The target is a DNA-binding MarR family transcriptional regulator from Actinomycetes.

Target sequence, whose residues are named without a prefix: MDSELADLVHRVGRRLKHGYAAGFAPLGLSPGQARALGAIARAGEPLRMVQLADALRIAPRSVTSVIDSLEEAGFVRRDVDPANRRSTLVSLTREGQDAVTEVAEIRRDVATHTFGVLTEEQQGRLADLLRAVDAD

Starting antibody Fv, with heavy (H:) and light (L:) chains each numbered sequentially: VH: QVQLVQSGAEVKKPGASVKVSCKASGYNFLNRRIEWVRQAPRQGLEWMGEIFPRLLKIRLNQKFKDRVTMTRDTSTSTVYMELSSLRSEDTAVYYCARKSDKGYFDYWGQGTLVTVSS VL: DIVMTQTPLSLSVTPGQPASISCRSSQSLLDSNGHTRLYWYLHKPGQPPQLLIYEASNRYSGVPDRFSGSGSGTDFTLKISRVEAEDVGVYYCMQDLTDPRTFGGGTKVEIK

A model of the two together, with the target as the first chain:
């Protein structure tokens, strides 16, 4: 069985992850924290902690720790849910919105650096092949 | 005990520059924006701009865009606001303030009087 | 720029009587998360400004309950139910929706 393709995909994935981690560090963000910011931004509205845990596919206690860190860093805020005073809503601060924009820029730059050795046609073909593999 | 301590009063001539410092303590300096607000004699409050120390993200009132520089020194937890090409109408008390995650300015420096006279 | 218009420019109030200060913005201060980006500050003589009310109606910690804020959209009111000597100063509204952040012109409150 030839595992060379799997090894190559893994190595490229590790290069992307290292690039993201390096790019996010000056922002004070781990990759997990950046994922959480992105999920809140994509919702476009304040989220309950349970909704965020579901979106990130992590345990509720883990999402609380991530949100505590983001709140301490000034990227998110908590508010009492007016519809359920025992519940908490999470939304981006203005700093959080700026951070999401910079995260997106860093992801684009890392991707450009990583795949820039390929032509746009080659990148398109690679993306199609990867979509076929990921199609479950 | 959050505290913002500003540099002392300054007297300057027209055309000079002034650099006001704001030293933060009692919280993680990188995690909150610092706002700059001034008040000329017998005038209201005027927002000059802000710096987010962690990202070095600066937003300026366009009125001051060409004359204001903001910097920070992470080792001393200090931000600086420098206003150049001073005019007599720049005579004012200059305040730094910390911005909360809900948008209010919760802690203010004591103010720095800058007097511009020939 | 969002223009913030305060009225009146000054108030002279008998101690123990109510006071009301109006602030009007040139556009709605409601943000995309449902927060009204309107703030009230008091600037007492010889002190830096101090926060009273955030997001139109929330009293900041330590602010006496005689202070209340109300309003939405473009029209806002700060009320002092019983003015005391320590309430003397200039009151400012501020918007935090867009750059530049802008203040109202101020309302000077004095004791008669």
């Amino acid at each position: 069985m030839d595992s060379e393709l799997a090894d190559l995909v893994h190595r490229v994935g590790r290069r992307l992850k290292h690039g993201y981690a390096a790019g996010f560090a000056p922002l004070g963000l781990s990759p997990g924290q950046a994922r959480a910011l992105g999920a809140i931004a994509r919702a476009g509205e304040p989220l309950r902690m349970v909704q965020l845990a579901d979106a990130l596919r992590i345990a509720p206690r883990s999402v609380t720790s991530v949100i505590d860190s983001l709140e301490e860093a000034g990227f998110v805020r908590r508010d009492v849910d007016p519809a359920n005073r025992r519940s908490t809503l999470v939304s981006l601060t203005r700093e959080g919105q700026d951070a999401v924009t910079e995260v997106a820029e860093i992801r684009r730059d890392v991707a450009t650096h990583t795949f820039g050795v390929l032509t746009e046609e080659q990148q398109g073909r690679l993306a199609d092949l990867l979509r076929a593999v990921d199609a479950d | 005990q959050v505290q913002l301590v500003q540099s002392g009063a300054e007297v300057k001539k027209p055309g000079a520059s002034v650099k006001v410092s704001c030293k933060a303590s009692g919280y993680n300096f990188l995690n909150r924006r610092i706002e700059w607000v001034r008040q000329a004699p017998r005038q209201g409050l005027e927002w000059m701009g802000e710096i987010f120390p962690r990202l070095l993200k600066i937003r300026l009132n366009q009125k001051f865009k060409d004359r204001v520089t903001m910097t920070r020194d992470t080792s001393t937890s200090t931000v600086y606001m420098e206003l150049s090409s001073l005019r007599s109408e720049d005579t004012a008390v200059y305040y730094c303030a910390r911005k909360s995650d809900k948008g209010y300015f919760d802690y203010w420096g004591q103010g720095t009087l800058v007097t511009v006279s020939s | 720029d969002i223009v913030m218009t305060q009225t009146p420019l000054s108030l002279s109030v008998t101690p123990g009587q109510p006071a009301s200060i109006s602030c009007r913005s040139s556009q709605s201060l409601l943000d995309s998360n449902g927060h009204t980006r309107l703030y009230w500050y008091l600037h007492k003589p010889g002190q830096p400004p101090q926060l009273l009310i955030y997001e139109a109606s929330n009293r900041y910690s330590g602010v006496p309950d005689r202070f209340s804020g109300s309003g939405s959209g473009t029209d806002f009111t700060l009320k002092i139910s019983r003015v005391e000597a320590e309430d003397v100063g200039v009151y400012y509204c501020m918007q935090d929706l867009t750059d530049p952040r802008t203040f109202g012109g101020g309302t000077k409150v004095e004791i008669k």

All structures and effects on binding described here are computed predictions, not measurements.

The first variant, H:R54F in CDR-H2, is predicted to weaken binding severely. In the starting design, H:R54 lies against the helical target residue L27. Phenylalanine might seem a natural partner for leucine, but the variant cannot be placed reliably on the target, so there are no new contacts to explain the loss. The starting design remains the current lead.

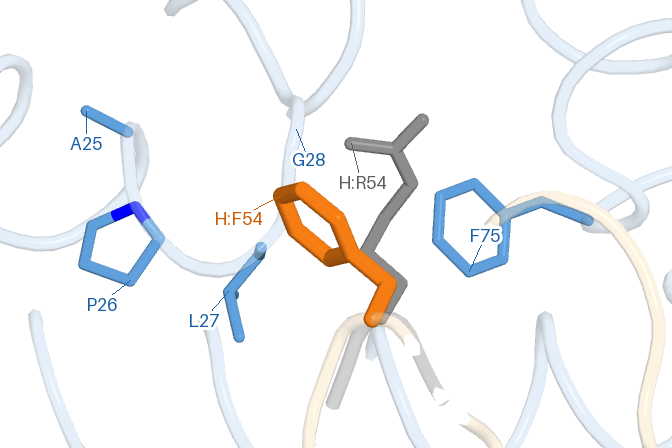
H:R54F is laid onto the earlier pose near P26, L27 and F75, with the old side chain in gray, the new one in orange and target residues in blue. Dashes in these pictures mark polar contacts in a single prediction; a bond that most other predictions lack is treated as absent in the text.

L:N33M, in CDR-L1, comes out ahead in the prediction. The asparagine touches only the target's P46, whereas methionine reaches I40, the loop residues G44 and E45, and S91 and L92. A longer, nonpolar side chain probably covers this patch better than a short amide. The antibody also shifts, bringing H:R33 and H:F52 into contact with A73 and drawing H:N31 away from it, so the gain may not be wholly local. This variant becomes the current lead.

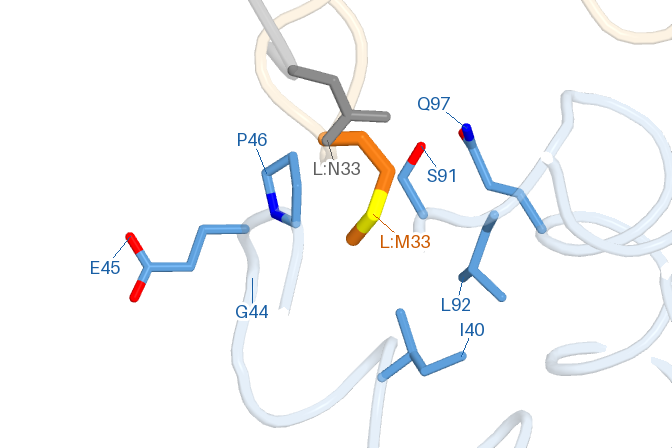
L:N33M is shown with target residues I40, G44, E45, P46, S91 and L92.

In the same loop, L:D31H is expected to hurt greatly. The aspartate rests against the target's Q97 and hydrogen-bonds to it, while histidine finds no lasting partner. The antibody moves again, undoing the heavy-chain rearrangement that accompanies L:N33M. The small size or negative charge of aspartate may help seat this loop, though the lost contact cannot be separated from the change in pose. L:D31 stays.

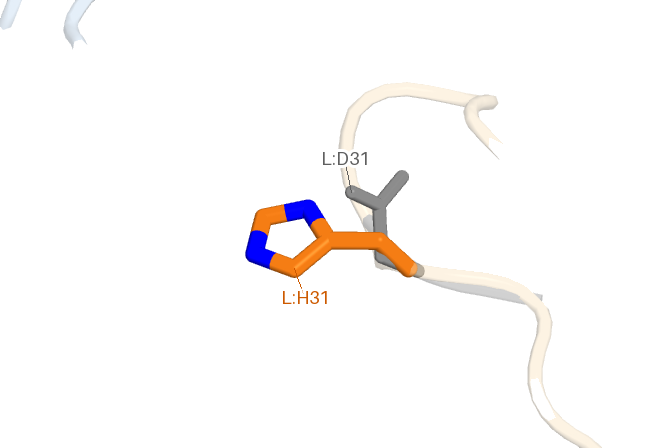
L:D31H is shown with the old binder laid onto the new pose and no target residue close enough to be drawn.

H:N31Y, in CDR-H1, leaves predicted binding about the same. Both asparagine and tyrosine lie against E72 on a target helix. The larger ring finds no additional partner, and the mutation is not carried forward.

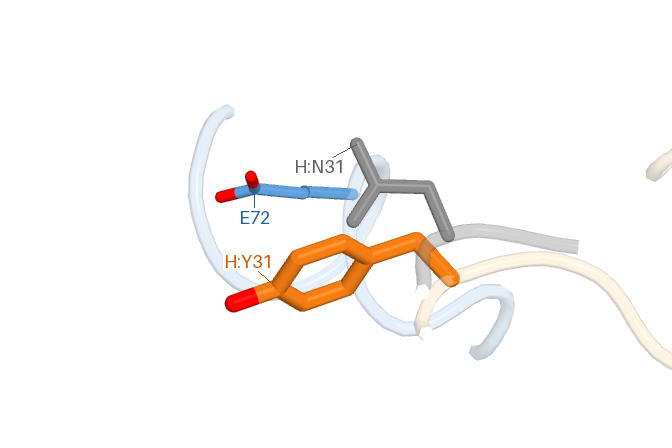
H:N31Y is shown beside target residue E72.

At the neighboring position, H:R32S makes little difference to the prediction. Although H:R32 hydrogen-bonds to the E72 backbone in the starting design, it has no persistent target contact in the current lead, and serine makes none either. There appears to be little to lose or gain in this pose, and the arginine is retained.

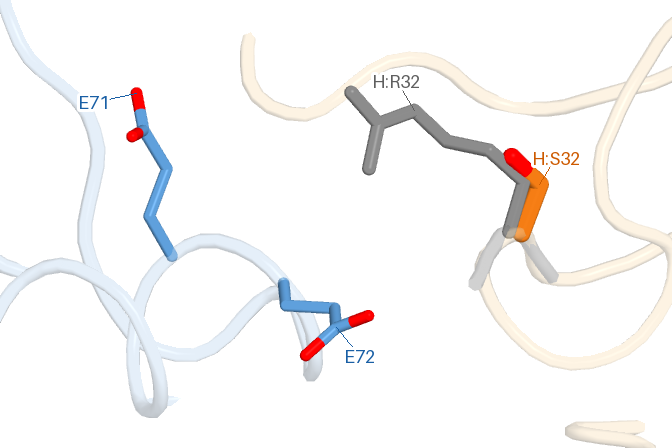
H:R32S is shown near target residues E71 and E72.

H:D101N, in CDR-H3, is predicted to strengthen binding. The aspartate touches the target's R77 but sits close to the negative charge of E71. Asparagine is similar in size, is neutral and can donate hydrogen bonds, which it makes to the backbone of E71 and V76 while resting against G74 and T93. Trading repulsion for backbone bonding plausibly helps, at least among the present neighboring residues. The hydrogen bond from L:D31 to Q97 disappears, suggesting that this bond alone does not explain the cost of L:D31H. The current lead is now L:N33M + H:D101N.

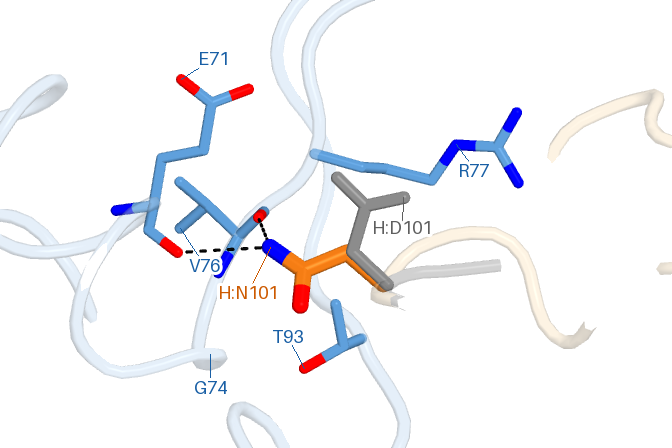
H:D101N is shown with target residues E71, G74, V76, R77 and T93.

Back in CDR-L1, L:M33W comes out level with the current lead in the prediction. Methionine here contacts G44, E45, P46 and S91; tryptophan keeps these and adds I40 and L92. The patch seems to accept either large hydrophobic side chain, without rewarding the extra coverage. Methionine is kept.

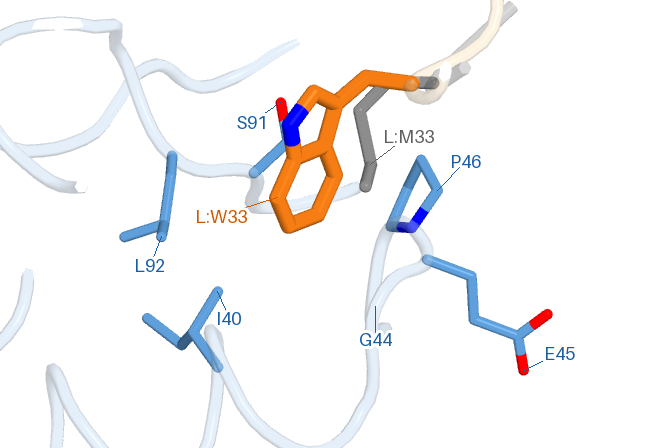
L:M33W is shown with target residues I40, G44, E45, P46, S91 and L92.

H:R33A, in CDR-H1, is predicted to improve binding. The arginine forms a salt bridge with the target's E95, but also brings its positive charge close to R94. Alanine gives up the bridge and only grazes E95. Relief of repulsion or crowding probably outweighs the lost attraction: a salt bridge must be judged together with the charges around it. The current lead becomes L:N33M + H:D101N + H:R33A.

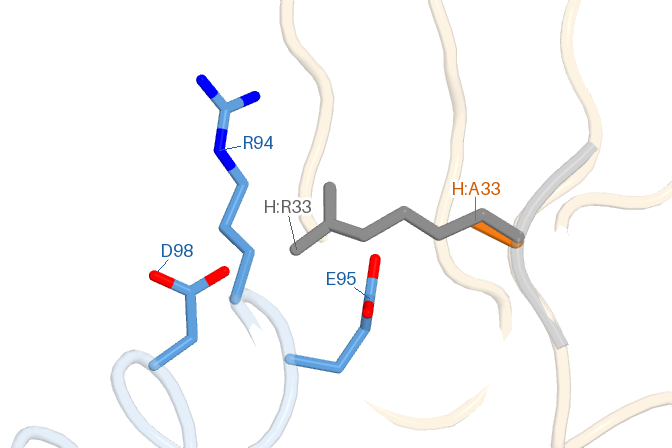
H:R33A is shown with target residues R94, E95 and D98.

L:R101S, in CDR-L3, is expected neither to help nor to hurt. This arginine also sits near the target's R94, and serine removes the like-charge pairing without making a contact of its own. However, a salt bridge between H:E50 and R94 is lost as well, so the effects may cancel. The current lead is unchanged.

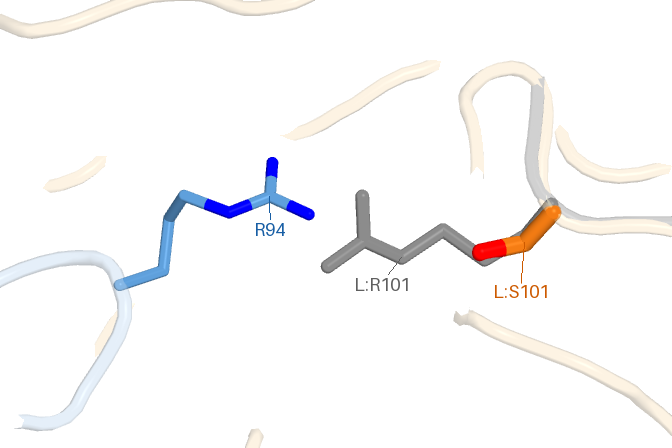
L:R101S is shown near target residue R94.

With H:K102E in CDR-H3, predicted binding is essentially unaltered. Lysine forms a salt bridge with D79 and a hydrogen bond to the R78 backbone, while lying against the positively charged R77. Glutamate keeps only the contact with R77. On a target strand that carries both charges, easing the repulsion may compensate for the lost bonds. Lysine stays.

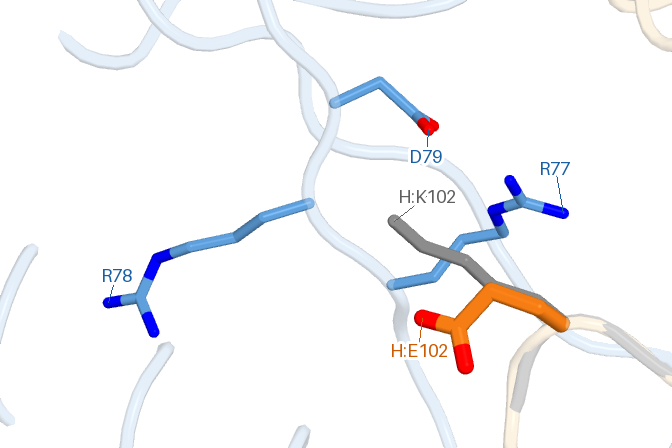
H:K102E is shown with target residues R77, R78 and D79.

H:N101D, which restores the starting residue in CDR-H3, comes out about even in the prediction. The backbone hydrogen bonds to E71 and V76 vanish, and aspartate again touches R77 with its charge near E71. Elsewhere, H:R54 gains contact with F75 and H:E50 loses its bridge to R94. These contacts do not explain why reversing a favorable mutation costs so little. One possibility is that the advantage of asparagine depends on context, since H:R33 has been replaced in the meantime. The current lead keeps H:N101.

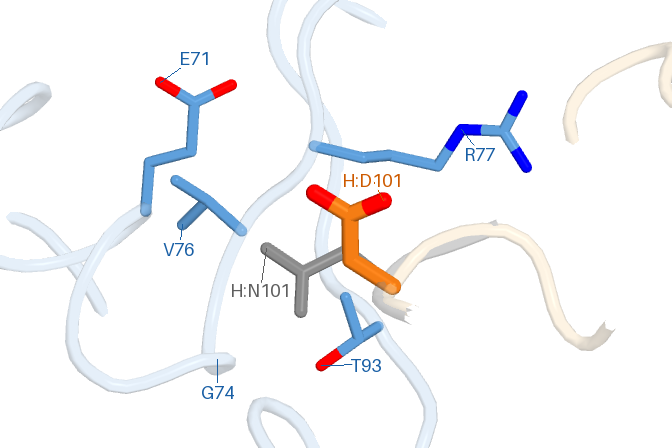
H:N101D is shown with target residues E71, G74, V76, R77 and T93.

In CDR-H2, H:F52V has no clear effect on predicted binding. Phenylalanine spans the target's F75 and E95, whereas the shorter valine reaches only E95. H:L55 now touches F75 and may make up for the missing ring. The mutation is not adopted.

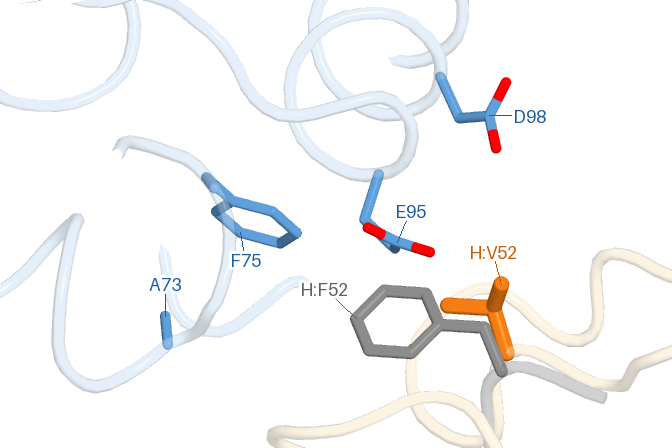
H:F52V is shown with target residues A73, F75, E95 and D98.

H:R59I, also in CDR-H2, is expected to leave binding much as it is. Arginine forms a salt bridge with D98 while lying against the like-charged R94; isoleucine merely brushes R94. H:K57 takes over the bridge to D98, although H:E50 loses its bridge to R94 and H:L55 its contact with A99. A substitute partner for D98 and less repulsion may together offset these losses. H:R59 is retained.

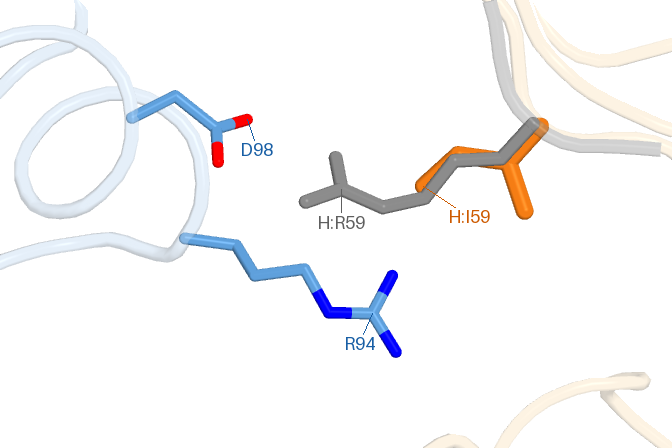
H:R59I is shown with target residues R94 and D98.

L:D99K, a charge reversal in CDR-L3, roughly ties with the current lead in the prediction. A salt bridge to the target's R94 gives way to a like-charge pairing, and the H:E50 bridge is lost too. L:R101 is no longer close to R94, which may offer some relief, but the contacts do not fully explain this tolerance. Aspartate stays.

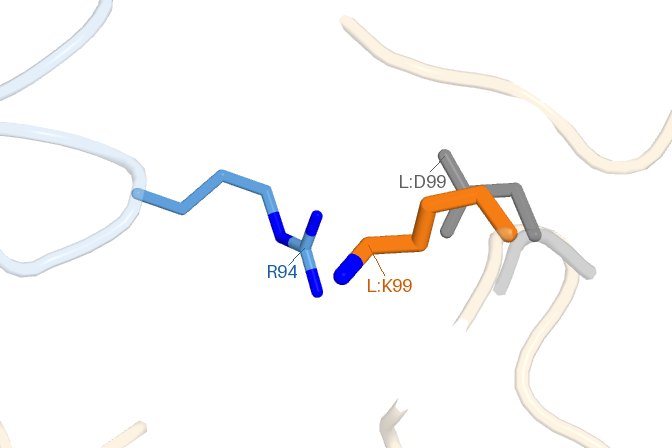
L:D99K is shown beside target residue R94.

H:F52Y, in CDR-H2, is predicted to be about neutral. Tyrosine preserves the contacts with F75 and E95 and adds a hydrogen bond to the A73 backbone. H:R54 gains contact with F75, while H:E50 loses its bridge to R94. The new bond may only repay that loss or the cost of taking a hydroxyl group out of water. Phenylalanine is kept.

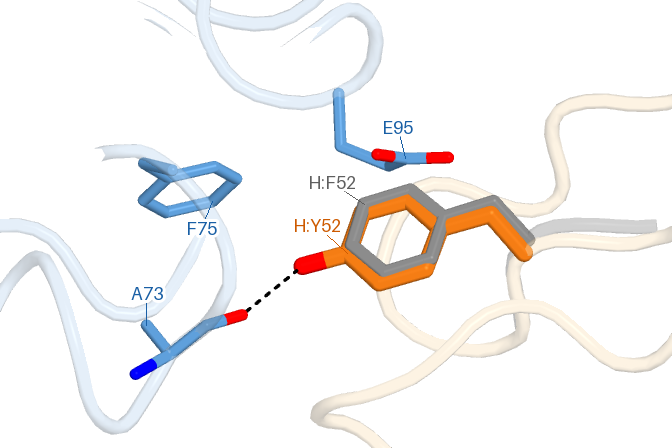
H:F52Y is shown with target residues A73, F75 and E95.

The best design overall is L:N33M + H:D101N + H:R33A. It comes out far ahead of the starting design in the prediction, and its interface is modelled with confidence.

Final sequence: VH: QVQLVQSGAEVKKPGASVKVSCKASGYNFLNRAIEWVRQAPRQGLEWMGEIFPRLLKIRLNQKFKDRVTMTRDTSTSTVYMELSSLRSEDTAVYYCARKSNKGYFDYWGQGTLVTVSS VL: DIVMTQTPLSLSVTPGQPASISCRSSQSLLDSMGHTRLYWYLHKPGQPPQLLIYEASNRYSGVPDRFSGSGSGTDFTLKISRVEAEDVGVYYCMQDLTDPRTFGGGTKVEIK

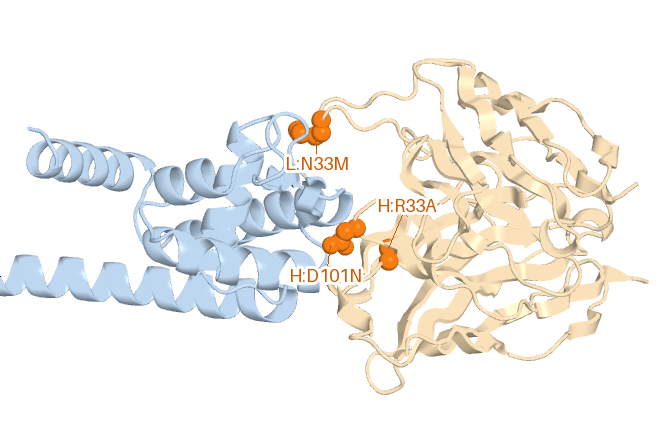
The final complex is shown with the target in pale blue, the binder in pale orange and the side chains of L:N33M + H:D101N + H:R33A as orange spheres.

Against this target, the predictions favor a binder that combines nonpolar packing with restrained use of charge. At L:33 they favor a large hydrophobic side chain, methionine or tryptophan, against the target loop from G44 to P46. At H:33, a small neutral residue is preferred to arginine opposite R94 and E95. At H:101, asparagine supplies hydrogen bonds to the backbone of E71 and V76, although its edge over aspartate is no longer evident once H:A33 is present.

Elsewhere in the modelled interface, H:N31 and H:R32 meet E72, while H:F52, H:R54 and H:L55 cover F75 and L27. Salt bridges join L:E55 and H:K102 to the strand bearing R77 and D79, and H:E50, L:D99, H:K99 and H:R59 to the helix bearing R94, E95 and D98. Those bridging residues that are varied prove individually replaceable, and extra bulk at H:31 or an extra hydrogen bond at H:52 brings no clear gain. The predictions most strongly favor keeping H:R54 and L:D31, and avoiding phenylalanine at the former and histidine at the latter, even though neither original residue stands out for its contacts.